Reshaping a minibinder against a bacterial SRPBCC protein

The target was a bacterial protein of the SRPBCC family.

Target sequence: MGPVSAEIDIDAPRERVFAILADLSNRPAFCDHFQREFRLQRIDPVGVGATARFRVEAPFFHFWMESVLETVEAPHLIVERGRGARIDRMPVGTSWELSEAGGGMTEVRVGFWTEPRHHLDRFKDALMPAGWHRRQWRRALERLRGIAEGEDRIERLHVAGASPL

Its binding site, made of a helix, a strand and nearby loops, faced a three-helix minibinder of 74 residues.

Starting binder: HKEEIAEKLARALELVRQAYAAKDKEERAALLREAFNIVIQLIEIDEKYGELTKEQADEYMKYILDWRDMVDAQ

In silico complex, binder last:
Amino acid sequence: MGPVSAEIDIDAPRERVFAILADLSNRPAFCDHFQREFRLQRIDPVGVGATARFRVEAPFFHFWMESVLETVEAPHLIVERGRGARIDRMPVGTSWELSEAGGGMTEVRVGFWTEPRHHLDRFKDALMPAGWHRRQWRRALERLRGIAEGEDRIERLHVAGASPL
Amino acid sequence: HKEEIAEKLARALELVRQAYAAKDKEERAALLREAFNIVIQLIEIDEKYGELTKEQADEYMKYILDWRDMVDAQ
Repeated sequence: MGPVSAEIDIDAPRERVFAILADLSNRPAFCDHFQREFRLQRIDPVGVGATARFRVEAPFFHFWMESVLETVEAPHLIVERGRGARIDRMPVGTSWELSEAGGGMTEVRVGFWTEPRHHLDRFKDALMPAGWHRRQWRRALERLRGIAEGEDRIERLHVAGASPL
Repeated sequence: HKEEIAEKLARALELVRQAYAAKDKEERAALLREAFNIVIQLIEIDEKYGELTKEQADEYMKYILDWRDMVDAQ
């Protein structure tokens, strides 16, 4: 499957959005609609080498995946590399690209792709269609926006006057 | 065997496409079962001609049967 992608503008600083993405402990909060049973595989959930395992909830099937943060270049790039857990070895990749969108906003682009090595991998790929993937990643971006803008609003309230809520 | 693999894979992929477009749950299940049965044949061909070791073929077979059971449970 070639790269599928989605984009969103987030009204929060790029550094805040990046910090959320670079810490895998945050991932279920915006991906648990399709990444179920999410478990960290290493004690440190932050940065290069952070690893998680989860179950992808495709329309009719479940797929266990393992994912590793391979590239973490603050404040603009994260690349995750994954494959099926155990014997399901088809490589996959996820990229997060963050850019300034003006007015203190951040544009986030997520990309997802698979790397089929065998015709049996092409069959597996068909069970998780590109259109379905794009919709899941689009929803993940919308949920990420809610988290990032919520955190930014809370931080602004602390700076402006912590006593009154 | 190359031609046979390509024909069977194309058939299996088309069945999955039709299943995802189907509105009737029983039609979808039938299409997916047929696709999995074709993929089982592909695994056997791959093992016969050395594309997969026996261990690899056994592992792929476990996944295909597991997915077929998921269809049966729906």

The target's helix supplied H119, L120, R122, F123, A126 and L127, beside an aromatic stretch running from F60 to F63. Its loops added I87, D88, R89 and H118. Every structure and binding effect here was computed rather than measured.

Each round made several replacements in the working design, the best binder up to that point. They carried forward only if the variant came out ahead.

1. Versus the working design, the L13M, A35W and D46S variant was predicted to be a far weaker binder. Binder L13 had rested on target R122 and F123, A35 had touched F123, and D46 had hydrogen-bonded to target H119. The variant could not be placed reliably, so crowding by tryptophan and serine's shorter reach were only possible explanations.

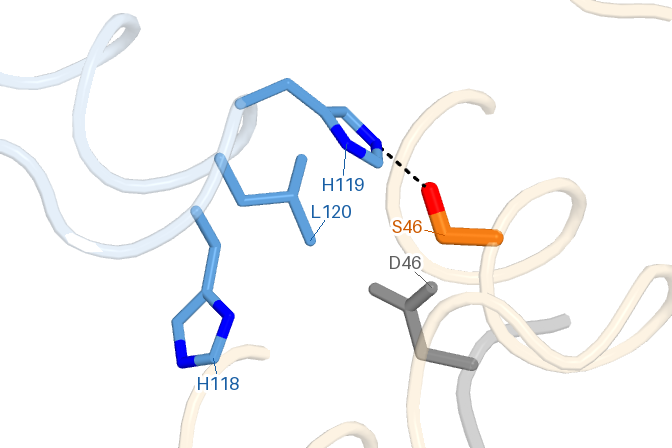
D46S near target H118, H119 and L120, with the old side chain gray, the new one orange and target residues blue. These views use one predicted model apiece and draw its polar contacts as dashes; the text follows the consensus of the predictions, so the two can differ.

2. As for I43R, Y63F and V71I, the modelled binder held on much more loosely. The original side chains had met target L120, I87 and D88, and F61, respectively. No dependable arrangement emerged, though a charged arginine may have been a poor partner for the target's oily L120.

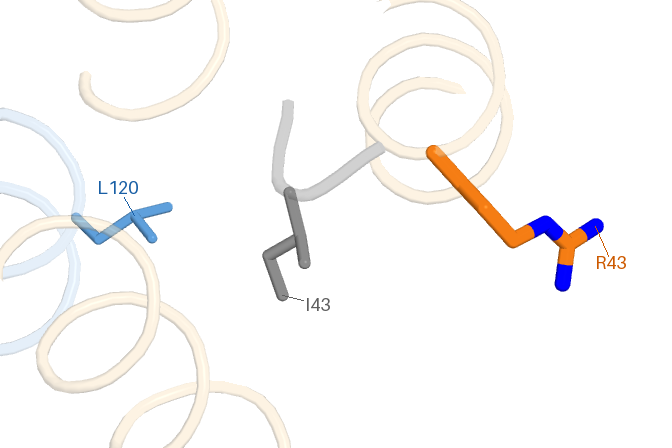
I43R beside target L120, with the variant laid onto the earlier design's pose.

3. L13P, R28P and Y63K weakened predicted binding. Binder P13 touched target A126 instead of R122 and F123, P28 stayed on target F60, and K63 lost the tyrosine's hold on target I87 and D88. Proline lacks the backbone hydrogen bond donor that helices use, so helix strain may have added to the lost packing.

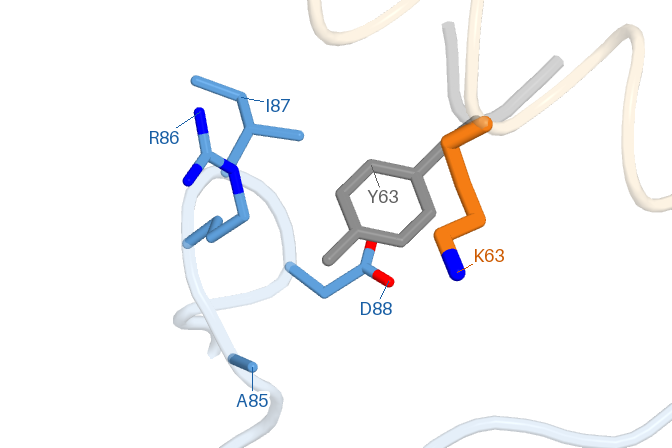
Y63K with target A85, R86, I87 and D88.

4. With R28K, A35L and F36I, affinity was expected to fall sharply. Binder K28 still reached target F60 and L35 still met F123, but I36 lost the phenylalanine's contacts with target F61 and F123. Binder A12 and V16 also left F123, suggesting that packing around this ring had loosened.

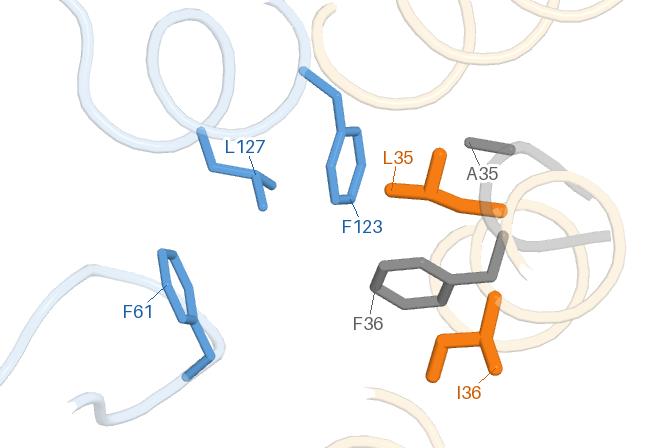
F36I and A35L with target F61, F123 and L127.

5. Against the working design, the L32R, F36H and E59Q variant was computed to be much the weaker binder. Binder L32 and F36 had both covered target F61, while E59 had lain against target I87. The new pose was uncertain, but more polar side chains plausibly suited that aromatic surface poorly.

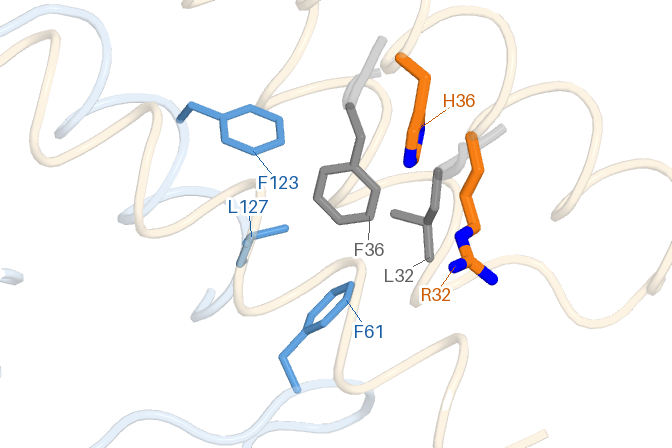
F36H and L32R near target F61, F123 and L127, overlaid on the earlier design's pose.

6. For L13F, V39I and Y60D, the prediction was looser binding. Binder F13 traded target F123 for A126, I39 stayed on F123, and D60 formed a salt bridge with target R89. Elsewhere, binder V16 lost target A126 and binder I43 lost target L120. The new charge pair apparently could not offset the other changes.

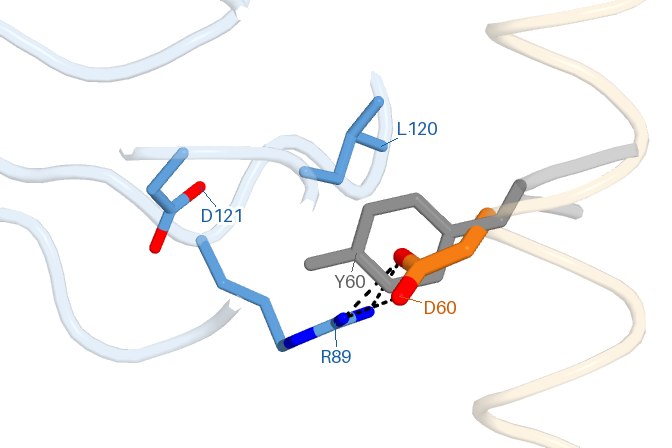
Y60D with target R89, L120 and D121.

7. I5T, A35Q and Y60K weakened modelled binding. Binder T5 and Q35 kept their places on target H119 and F123, but K60 only grazed target H118 and L120. Putting a polar amide against F123 may have been costly, as may giving up the tyrosine's packing on L120.

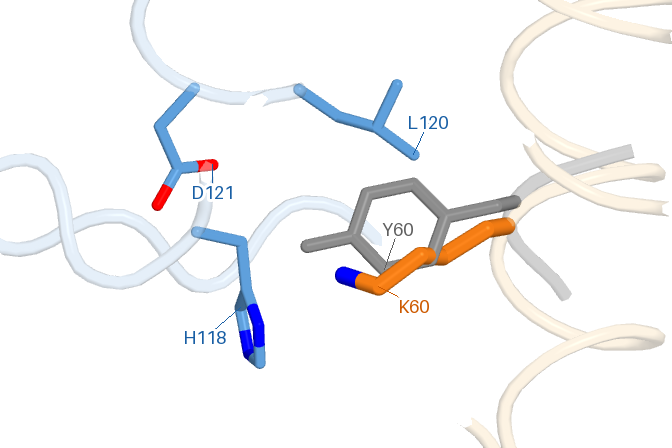
Y60K with target H118, L120 and D121.

8. Given R28F, A35W and W67I, predicted affinity decreased. Binder F28 stayed on target F60, W35 spanned target F123 and L127, and I67 kept target F61 and L127 but lost F63. Binder V16 and F36 both came off F123, so the bulky W35 may have gained its contacts by displacing its neighbors.

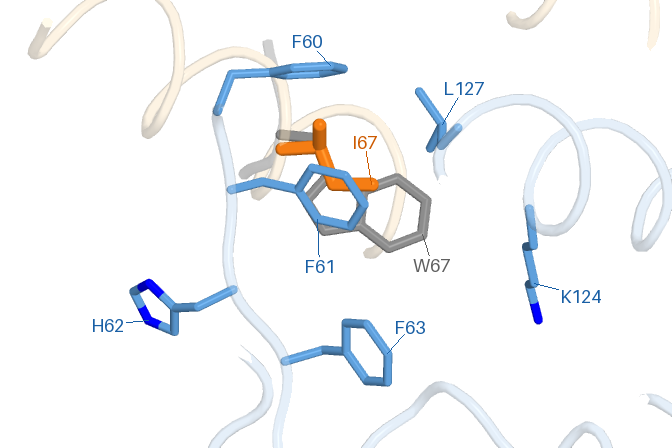
W67I with target F61, F63, K124 and L127.

9. Compared with the working design, the I5L, V16W and D46L variant was expected to bind far more weakly. Binder V16 had nestled among target F123, A126 and L127, while I5 and D46 had engaged target H119. Without a trustworthy pose, the cause stayed open: tryptophan may not have fitted, and leucine could not supply aspartate's hydrogen bond.

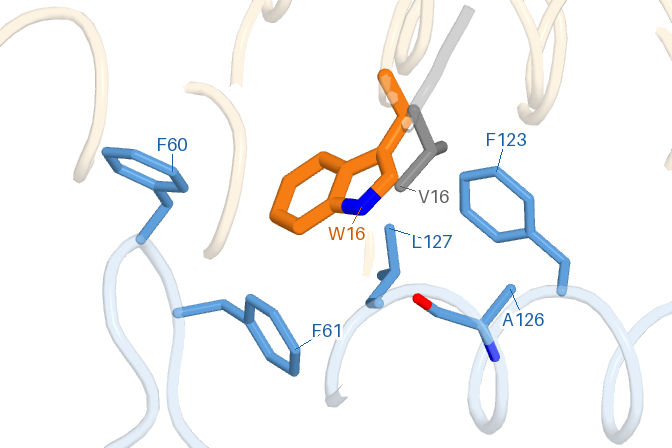
V16W with target F123, A126 and L127.

10. Turning to V39L, D46Y and E59Q, computed binding was looser. Binder L39 remained on target F123, while Q59 only brushed target I87. Binder Y46 leaned on target H118 and L120 in place of the hydrogen bond to H119. With binder I5 and L9 also leaving H119, losing hold of this histidine was a plausible cause.

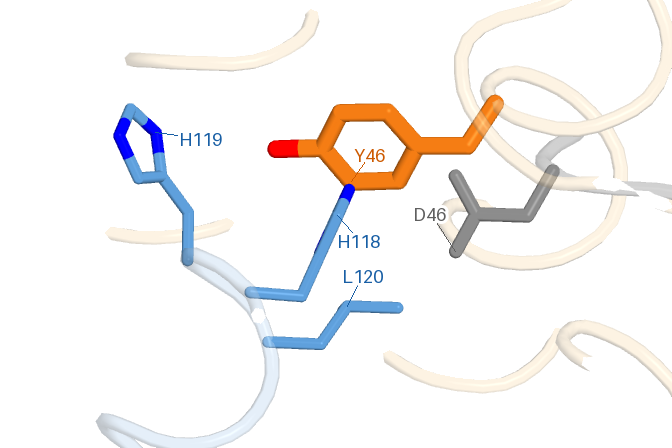
D46Y with target H118, H119 and L120.

11. L13W, F36I and I64V greatly weakened predicted binding. Binder L13 and F36 had pressed against target F123, with I64 just at its edge. The variant had no reliable placement to explain the drop, although F36I had also been part of the steep loss in round 4.

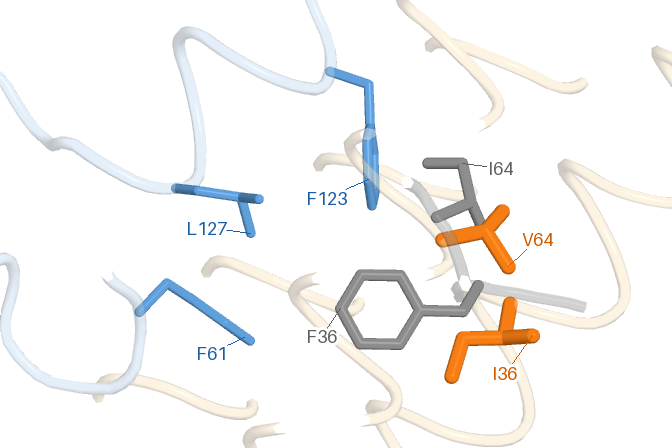
F36I and I64V near target F61, F123 and L127, overlaid on the earlier design's pose.

12. With L9V, E59S and M70Q, affinity was predicted to increase. Binder V9 kept target H119 but let go of R122, and S59 stayed on target I87. Where methionine had simply rested on target F61, Q70 also reached target H62, hydrogen-bonding to its backbone and side chain. Glutamine's amide can both donate and accept, making it a likely contributor, though it was not tested alone. All three replacements entered the working design.

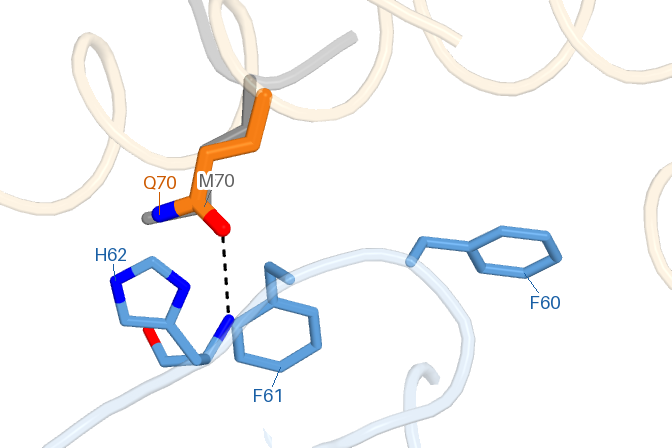
M70Q with target F60, F61 and H62.

13. Versus this updated working design, the Y20F, Y60D and Y63I variant was predicted to be the stronger binder. Binder F20 gave up a hydrogen bond to the backbone of target L127 but lay against P59, F60, L127 and P129. Binder D60 exchanged tyrosine's contacts with target H118 and L120 for a salt bridge to R89, and I63 touched target D88 as well as I87. All three were kept. Y60D had also appeared in the losing round 6, so the accompanying replacements evidently mattered.

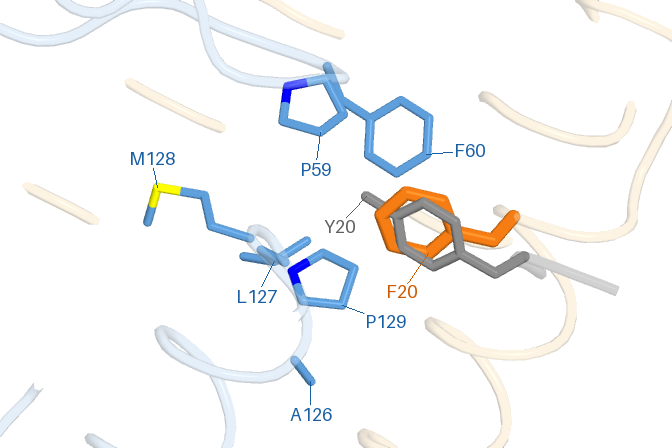
Y20F with target P59, F60, L127 and P129.

14. In the case of V16L, K62W and W67N, modelled binding was looser. Binder L16 retained target L127 but lost F123 and A126, and W62 lost lysine's contact with target I87. Binder N67 hydrogen-bonded to target H62 but no longer reached K124 or L127. The added polar contacts seemingly did not repay the lost packing.

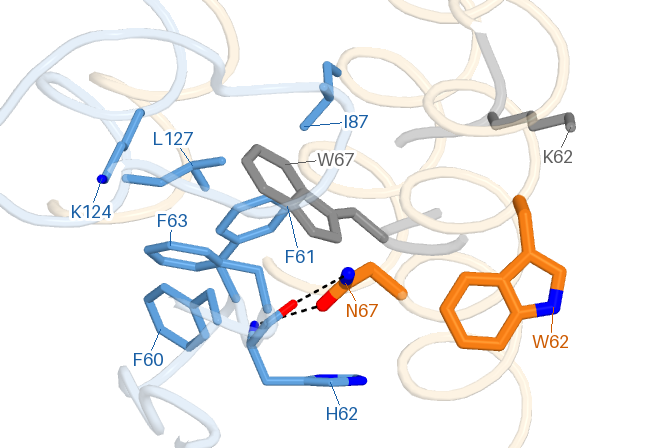
W67N and K62W with target F61, H62, I87, K124 and L127.

15. V16L, F36L and D46L severely weakened computed binding. Binder L16 kept valine's partners, and L36 touched target F61 as well as F123. Binder L46 sat against target H119 and L120 without the former hydrogen bond, and binder F20 lost target L127. Those losses may have mattered, but the contacts did not fully explain so large a fall.

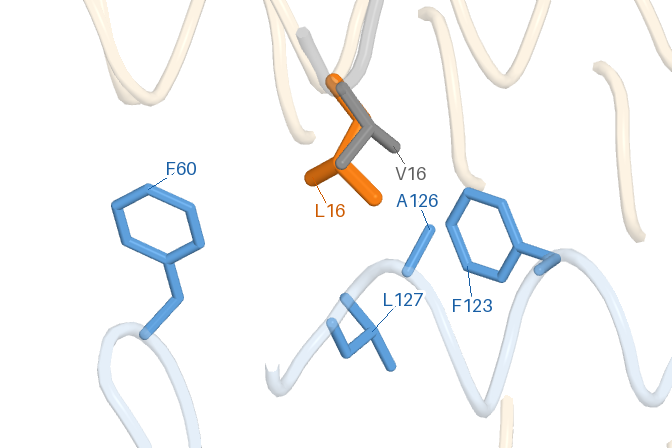
V16L with target F60, F123, A126 and L127.

16. After I5V, A35D and Q70M, expected affinity dropped steeply. Binder V5 still met target H119, while D35 placed a negative charge against the nonpolar ring of target F123. Binder M70 touched target F61 and H62 but lacked glutamine's hydrogen bonds. Either the charge or the missing bonds could have contributed, and the working design stayed as it was.

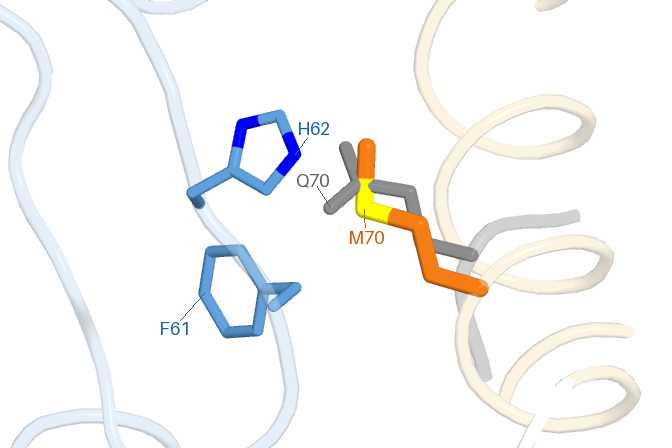
Q70M with target F61 and H62.

The best design overall came from round 13. It carried L9V, Y20F, E59S, Y60D, Y63I and M70Q, had a confidently modelled interface, and was predicted to bind far better than the starting binder.

Final binder: HKEEIAEKVARALELVRQAFAAKDKEERAALLREAFNIVIQLIEIDEKYGELTKEQADSDMKIILDWRDQVDAQ

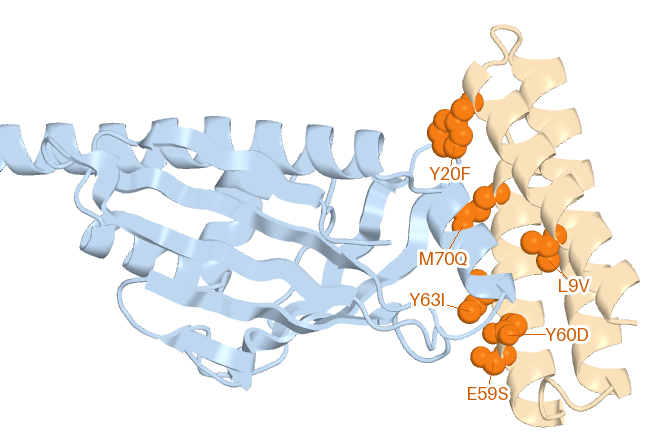
The final complex, with the target pale blue, the binder pale orange and side chains that differ from the start as orange spheres.

Because replacements always came in groups, the lessons for single positions remained inferences. The predictions favored a closely fitted nonpolar surface around target F123 and L127, built from a compact V16, a small A35, an aromatic F36, V39, I64 and a broad W67 on the binder. Around it, binder F20 covered target P59, F60 and P129, binder L13 met target R122, and binder I43 and I63 rested on target L120 and I87, respectively.

They also favored polar side chains with specific partners: binder D46 for target H119, binder D60 for target R89, binder Q70 for target H62, and binder S59 for the backbone of target I87.

Predicted binding fell in every variant that enlarged binder V16 or A35, replaced L13, F36 or D46, shrank W67, or put prolines into the helices. On this target, the predictions favored keeping the snug packing around F123 free of extra bulk and charge, and adding hydrogen bonds and charge pairs around it.